# Designing a nanobody against PurS

The target is the bacterial phosphoribosylformylglycinamidine synthase subunit PurS.

Target sequence: MRVRVLITPKEGLLDPEGRAVKEILQDNGYKVKSVRVGKVVELEVDDPSQVKEMVEKFLYNPLIEEYVIE

Starting nanobody, numbered sequentially along its chain: QVQLQESGGGLVQAGGSLRLSCAASGSSFSVAVAGWYRQAPGKEREFVAGIDRDGDTSYADSVKGRFTISRDNAKNTVYLQMNSLKPEDTAVYYCAVYAVFPRPSNPNRYYTRLYWGQGTQVTVSS

Backbone model:
């Protein structure tokens, strides 16, 4: 079973990639209010119900990130 | 909060068919990955079938070609069509749903919770 996990920085100042992208876009004349850069983790698993535990234990940092399982 | 209501279980003779339904109800959610699991007496709960948001499916080897998972996103309902039933398919069947919610503080941001149904008994007599 394929399971997709979206992992993004929490709202705030802990996204240096998002900040850098925003500056590039604004320097090139685009009106951009915010940019966030995250990662997608795609898992092939036998038991999809275990994915939440896998994410919470090993795949994200709850202090600075949040996740969605799709 | 989301509530799952399973239906369609019962007693059936070997070679027969049943269709299970799992209706998800609540406010402000969408169904992501969903699946069916089963637990026979004295055994651990096992994965039966899964379906993702895009409609891609996966099956345990023991049910491939006999069982079909499907979904109706307009009704937030997941189905399991069970054909060519065998006595070894006898179990309590559970649906499980990952539900995705908008965050109250920022509805452009989301979070996920896992919900389990209460189970429905399927009994296959020889």

All structures and binding effects here are computational predictions, not laboratory measurements.

## CDR2 and CDR3 contacts

Problem: The binder's Asp52, in CDR2, grazes the target's Met1. Predict the direction in which D52Y shifts affinity.

Solution: Downward; affinity likely drops sharply. The mutant has no reliable pose, perhaps because an aromatic ring needs more room than this spot offers.

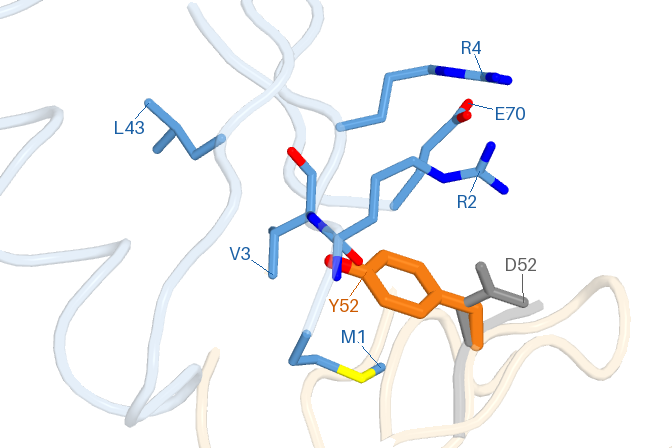
D52Y overlaid on the earlier pose near target Met1 and Arg2, with the old side chain gray, the new one orange and target residues blue. Dashes in these pictures mark polar contacts in a single prediction; the discussion ignores those that don't recur across predictions.

Problem: The binder's Tyr98, in CDR3, hydrogen-bonds to the backbone of target Pro48, Ser49 and Lys52, and packs against them and Ile69. How does Y98L look for binding?

Solution: Poor; predicted binding deteriorates greatly. No convincing pose emerges. Leucine's side chain cannot form hydrogen bonds, though that alone may not explain the result.

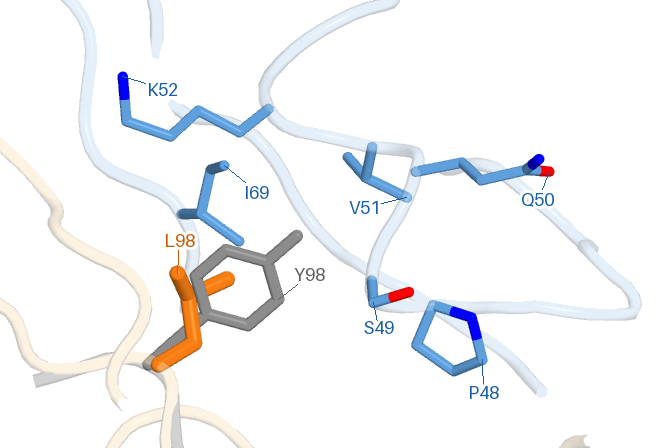
Y98L overlaid on the earlier pose near target Pro48, Ser49, Lys52 and Ile69.

Problem: The binder's Ala32, in CDR1, rests on target Glu70. Its Arg109, in CDR3, forms a salt bridge with target Glu66, hydrogen-bonds to Pro9's backbone and lies against the like-charged Arg36. If we introduced A32W and R109Y, should we expect improvement?

Solution: No, expect a steep decline. The mutant cannot be placed with confidence. Tryptophan's bulk or the loss of arginine's charge could be responsible.

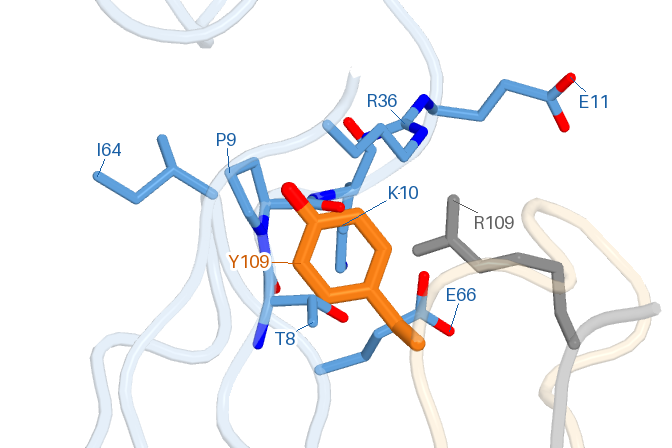
R109Y overlaid on the earlier pose near target Pro9, Arg36 and Glu66.

Problem: The binder's Thr112, in CDR3, packs against target Ile69 and hydrogen-bonds to its backbone. How would binding shift with T112R?

Solution: It would likely weaken greatly. The pose becomes uncertain. A long, charged side chain may fit badly where compact threonine lies against the target's strand.

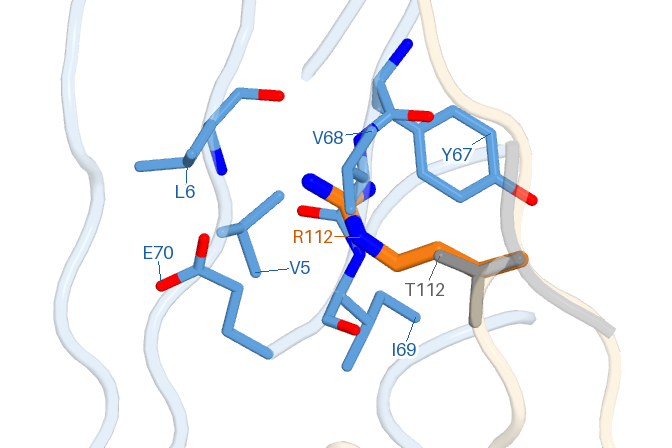
T112R overlaid on the earlier pose near target Val68 and Ile69.

## Polar positions and the CDR2 edge

Problem: The binder's Arg113, in CDR3, has no lasting contact with the target. Predict the direction in which R113E shifts affinity.

Solution: Upward; affinity likely rises, and this mutant replaces the start as the running best. Glu113 only brushes target Lys52, but a negative charge plausibly suits that lysine's surroundings better than a positive one.

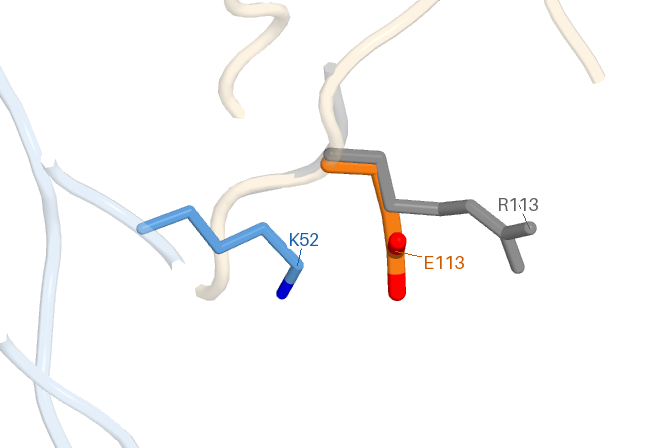
R113E beside target Lys52.

Problem: The binder's Asp52 lightly touches target Met1 and Arg2, while its Tyr110, in CDR3, skims Glu66, Tyr67 and Val68. How does D52N with Y110R look for binding?

Solution: Promising: predicted binding improves, and both swaps join the running best. Asn52 packs on target Met1 and hydrogen-bonds to Arg2's backbone, which may reflect an amide's ability to donate hydrogen bonds. Arg110 forms a salt bridge with target Glu70, and the binder's Val33 and Tyr37 gain contacts around target residues 47 to 49. Neither swap can be credited alone.

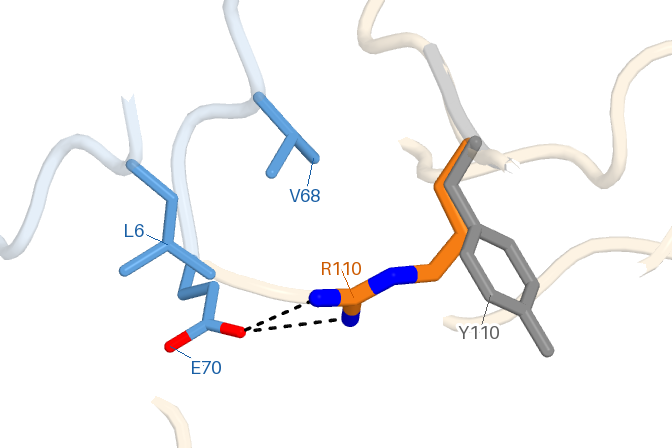
Y110R beside target Leu6, Val68 and Glu70.

Problem: The binder's Gly50, in CDR2, just reaches target Met1, and its Asn106, in CDR3, packs against and hydrogen-bonds to Glu11. If we introduced G50L and N106G, should we expect improvement?

Solution: No, expect a large decline. No dependable pose is found. Leucine may crowd the interface, while glycine removes a polar side chain and could loosen the loop; either might be the cause.

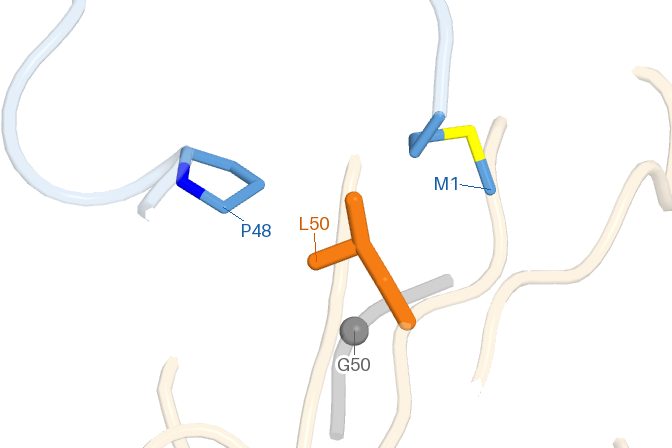
G50L beside target Met1 and Pro48.

Problem: The binder's Arg110 has a salt bridge to target Glu70. How would binding shift with R110K?

Solution: It would probably not shift, and arginine stays. Lys110 loses the bridge and only grazes target Tyr67 and Val68, while the binder's Asn106 stops packing on Glu11. The bridge therefore seems dispensable, although positive charge may still help.

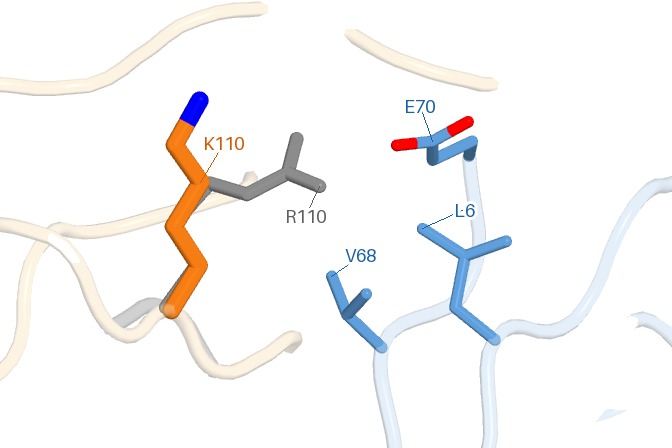
R110K beside target Val68 and Glu70.

## CDR1 and the ends of CDR3

Problem: The binder's Ala32 sits against target Glu70, and its Val100, in CDR3, against Val68. Predict the direction in which A32F with V100I shifts affinity.

Solution: Downward; affinity likely drops. Phe32 still meets target Glu70, and Ile100 reaches both Val68 and Glu70, but the binder's Arg109 stops packing on Glu11. Extra hydrophobic bulk may be unwelcome beside a carboxylate, though the swaps cannot be judged separately.

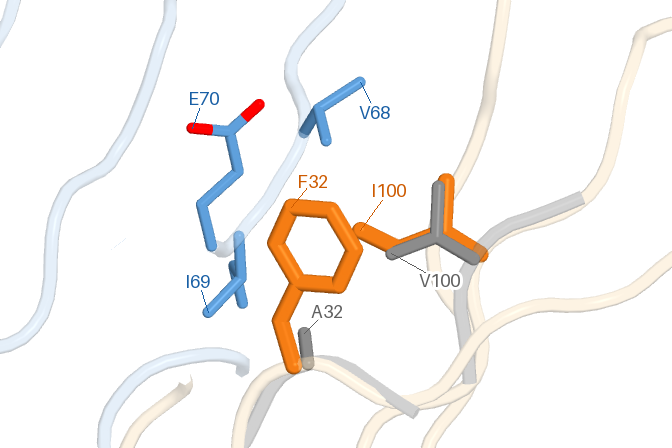
V100I and A32F beside target Val68, Ile69 and Glu70.

Problem: The binder's Ser58, in CDR2, touches target Met1 and hydrogen-bonds to Asp46's backbone. Its Tyr98 bonds to the backbone of target Pro48, Ser49, Val51 and Lys52, and packs there and on Ile69. How does S58R with Y98V look for binding?

Solution: Poor; predicted binding deteriorates greatly. Arg58 gains a salt bridge to target Asp46, but Val98 retains only the Ile69 contact. The binder's Phe47 and Asp56 also lose packing. Either swap could be responsible, and the new bridge does not rescue the pair.

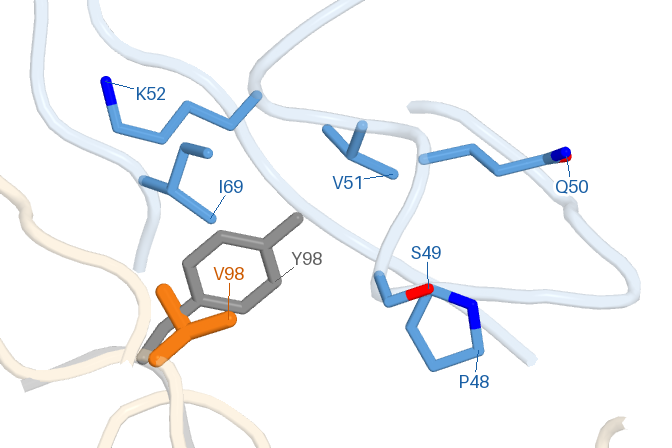
Y98V beside target Pro48, Ser49, Lys52 and Ile69.

Problem: The binder's Val33, in CDR1, nestles against target Val3 and Pro48. If we introduced V33W, should we expect improvement?

Solution: No, expect a decline. Trp33 keeps only the Pro48 contact. The binder's Phe47 loses its packing on target Asp46 and Asp47, and Asn52 its bond to Arg2, suggesting that the large ring pushes neighboring contacts apart.

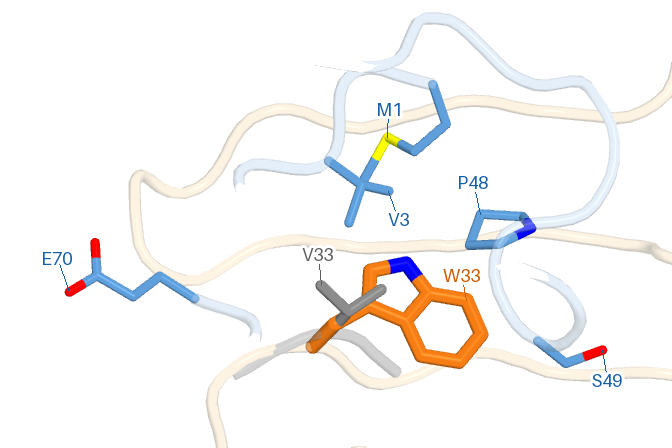
V33W beside target Val3 and Pro48.

Problem: The binder's Tyr98 spans target Ile69 and the backbone from Pro48 to Lys52. How would binding shift with Y98G?

Solution: It would probably not shift, and tyrosine stays. Gly98 makes no persistent contact, but the binder's Thr112 backbone now bonds to target Lys52, Leu114 packs on Ser49, and Ser58 packs on Asp46. Glycine may let the binder settle differently and compensate, so tyrosine's contacts are apparently not indispensable.

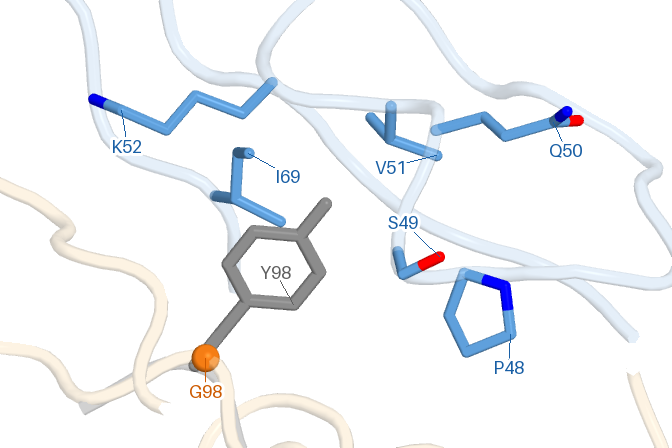
Y98G beside target Pro48, Ser49, Val51 and Lys52.

Problem: The binder's Leu114, late in CDR3, makes only glancing contact with target Ser49 and Lys52. Predict the direction in which L114F shifts affinity.

Solution: Upward; affinity likely rises, and the swap joins the running best. Phe114 packs on target Ser49, while the binder's Tyr98 and Trp116 stop doing so and Tyr37 loses a hydrogen bond there. The binder's Ser58 gains packing on Asp46. A flat ring may cover this spot beside the target's helix better than leucine does.

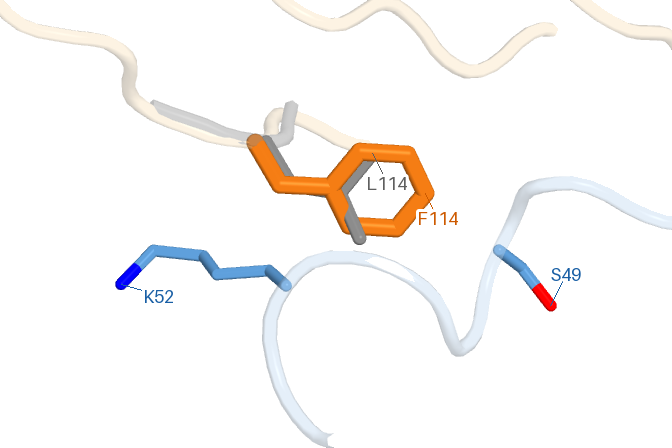
L114F beside target Ser49 and Lys52.

## Around the target's N-terminus and helix

Problem: The binder's Val33 packs against target Val3 and Pro48, and its Gly50 brushes Met1. How does V33Y with G50V look for binding?

Solution: Poor; predicted binding deteriorates. Tyr33 touches target Met1, Val3, Ile69 and Glu70 and bonds to the backbone of Arg4 and Glu70, while Val50 packs on Met1 and Pro48. However, the binder's Tyr37 and Asn52 lose their bonds to the backbone of target Ser49 and Arg2. Bulk at either position may displace better interactions than it creates.

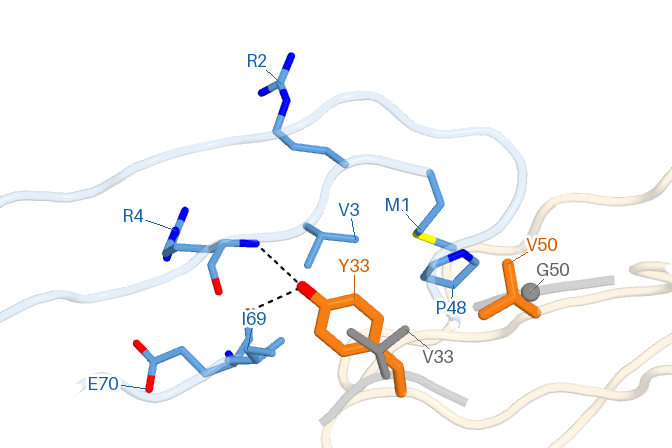
V33Y and G50V beside target Met1, Val3, Pro48 and Glu70.

Problem: The binder's Tyr98 keeps its hydrogen bonds to the target's backbone and packs on Pro48, Lys52 and Ile69. If we introduced Y98N, should we expect improvement?

Solution: No, expect a steep decline. Asn98 scarcely reaches target Ile69, and the binder's Arg110 stops packing on Val68. Asparagine may be too short to replace tyrosine, yet unable to permit the adjustment that glycine seems to allow.

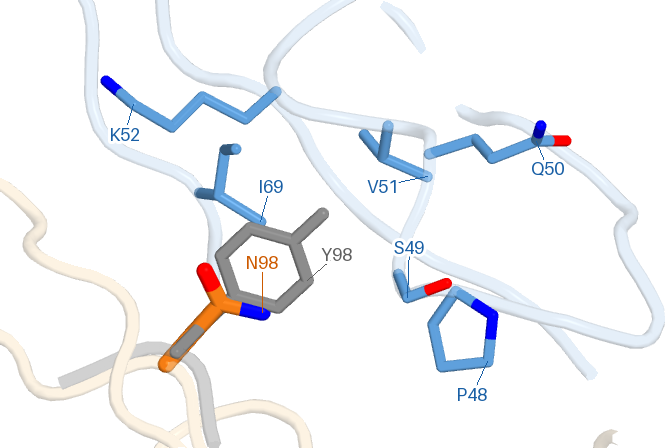
Y98N beside target Pro48, Lys52 and Ile69.

Problem: The binder's Phe101, in CDR3, stays clear of the target. How would binding shift with F101L?

Solution: It would probably not shift, and phenylalanine stays. Leu101 makes no lasting contact either, which likely explains the tolerance. Elsewhere, the binder's Val33 gains packing on target Met1 and Arg110 loses it on Val68.

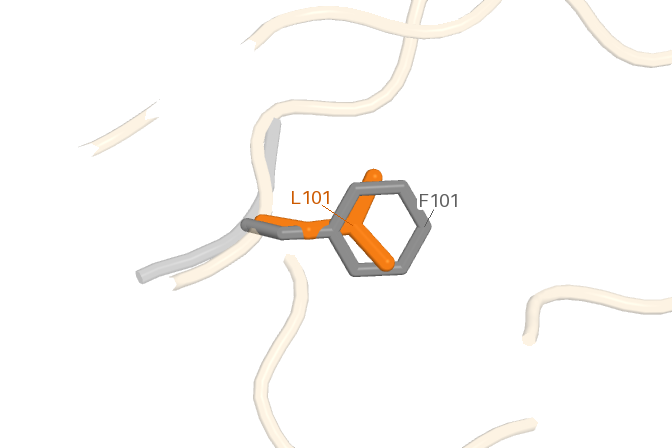
F101L, with no target residue close enough to be drawn.

Problem: The binder's Tyr98 reaches the backbone of target Pro48, Ser49, Val51 and Lys52 and leans on Ile69. Predict the direction in which Y98S shifts affinity.

Solution: Downward; affinity likely drops sharply. Ser98 merely brushes target Ile69. Its hydroxyl presumably cannot reach as far as tyrosine's, though contacts alone do not explain why glycine fares so much better.

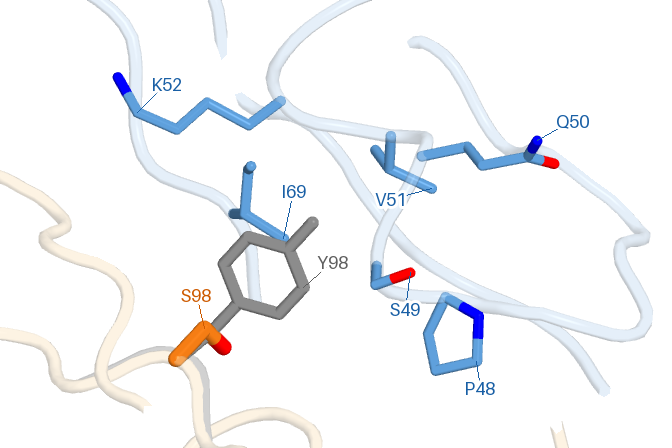
Y98S beside target Pro48, Val51, Lys52 and Ile69.

Problem: The binder's Ile51, in CDR2, is in faint contact with target Met1. How does I51M look for binding?

Solution: Unremarkable, with predicted binding about unchanged, so isoleucine stays. Met51 touches target Met1 just as lightly, and the binder's Val33 gains packing there. This marginal position seems to accept either hydrophobic side chain.

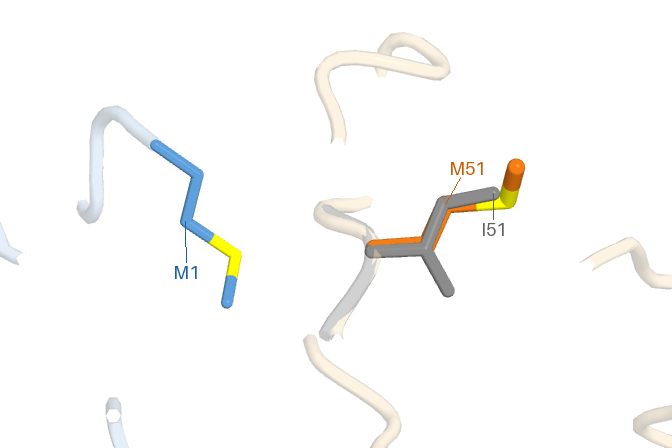
I51M beside target Met1.

## The whole interface

The best design overall carries D52N, Y110R, R113E and L114F. It is predicted to bind far better than the start, with moderate confidence in the modelled interface.

Final sequence: QVQLQESGGGLVQAGGSLRLSCAASGSSFSVAVAGWYRQAPGKEREFVAGINRDGDTSYADSVKGRFTISRDNAKNTVYLQMNSLKPEDTAVYYCAVYAVFPRPSNPNRRYTEFYWGQGTQVTVSS

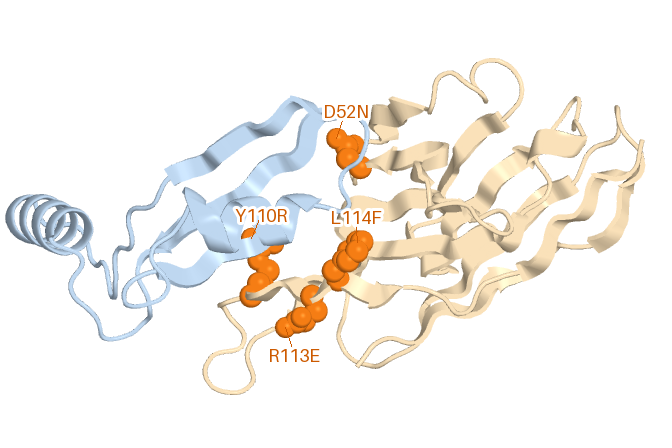
The final complex, with the target pale blue, the binder pale orange and the changed side chains as orange spheres.

Around the target's helix, the predictions favor aromatic side chains on the binder: Tyr98 for backbone hydrogen bonds and Phe114 over target Ser49, with framework Tyr37 and Phe47 nearby. Near target Lys52, they prefer glutamate to arginine at binder position 113.

Along the target's last strand, the favored binder has compact Val100 and Thr112, with Arg103 and Arg109 facing Glu66 and Arg110 facing Glu70, although lysine does about as well at 110. The binder's Asn52 and Asn106 supply hydrogen bonds to target Arg2 and Glu11.

The predictions argue against tyrosine at binder position 52, arginine at 112, large rings at 33, and leucine, asparagine or serine at 98, where only glycine matches tyrosine. They also lean toward small residues at binder positions 32 and 50, though those are tested only in paired swaps.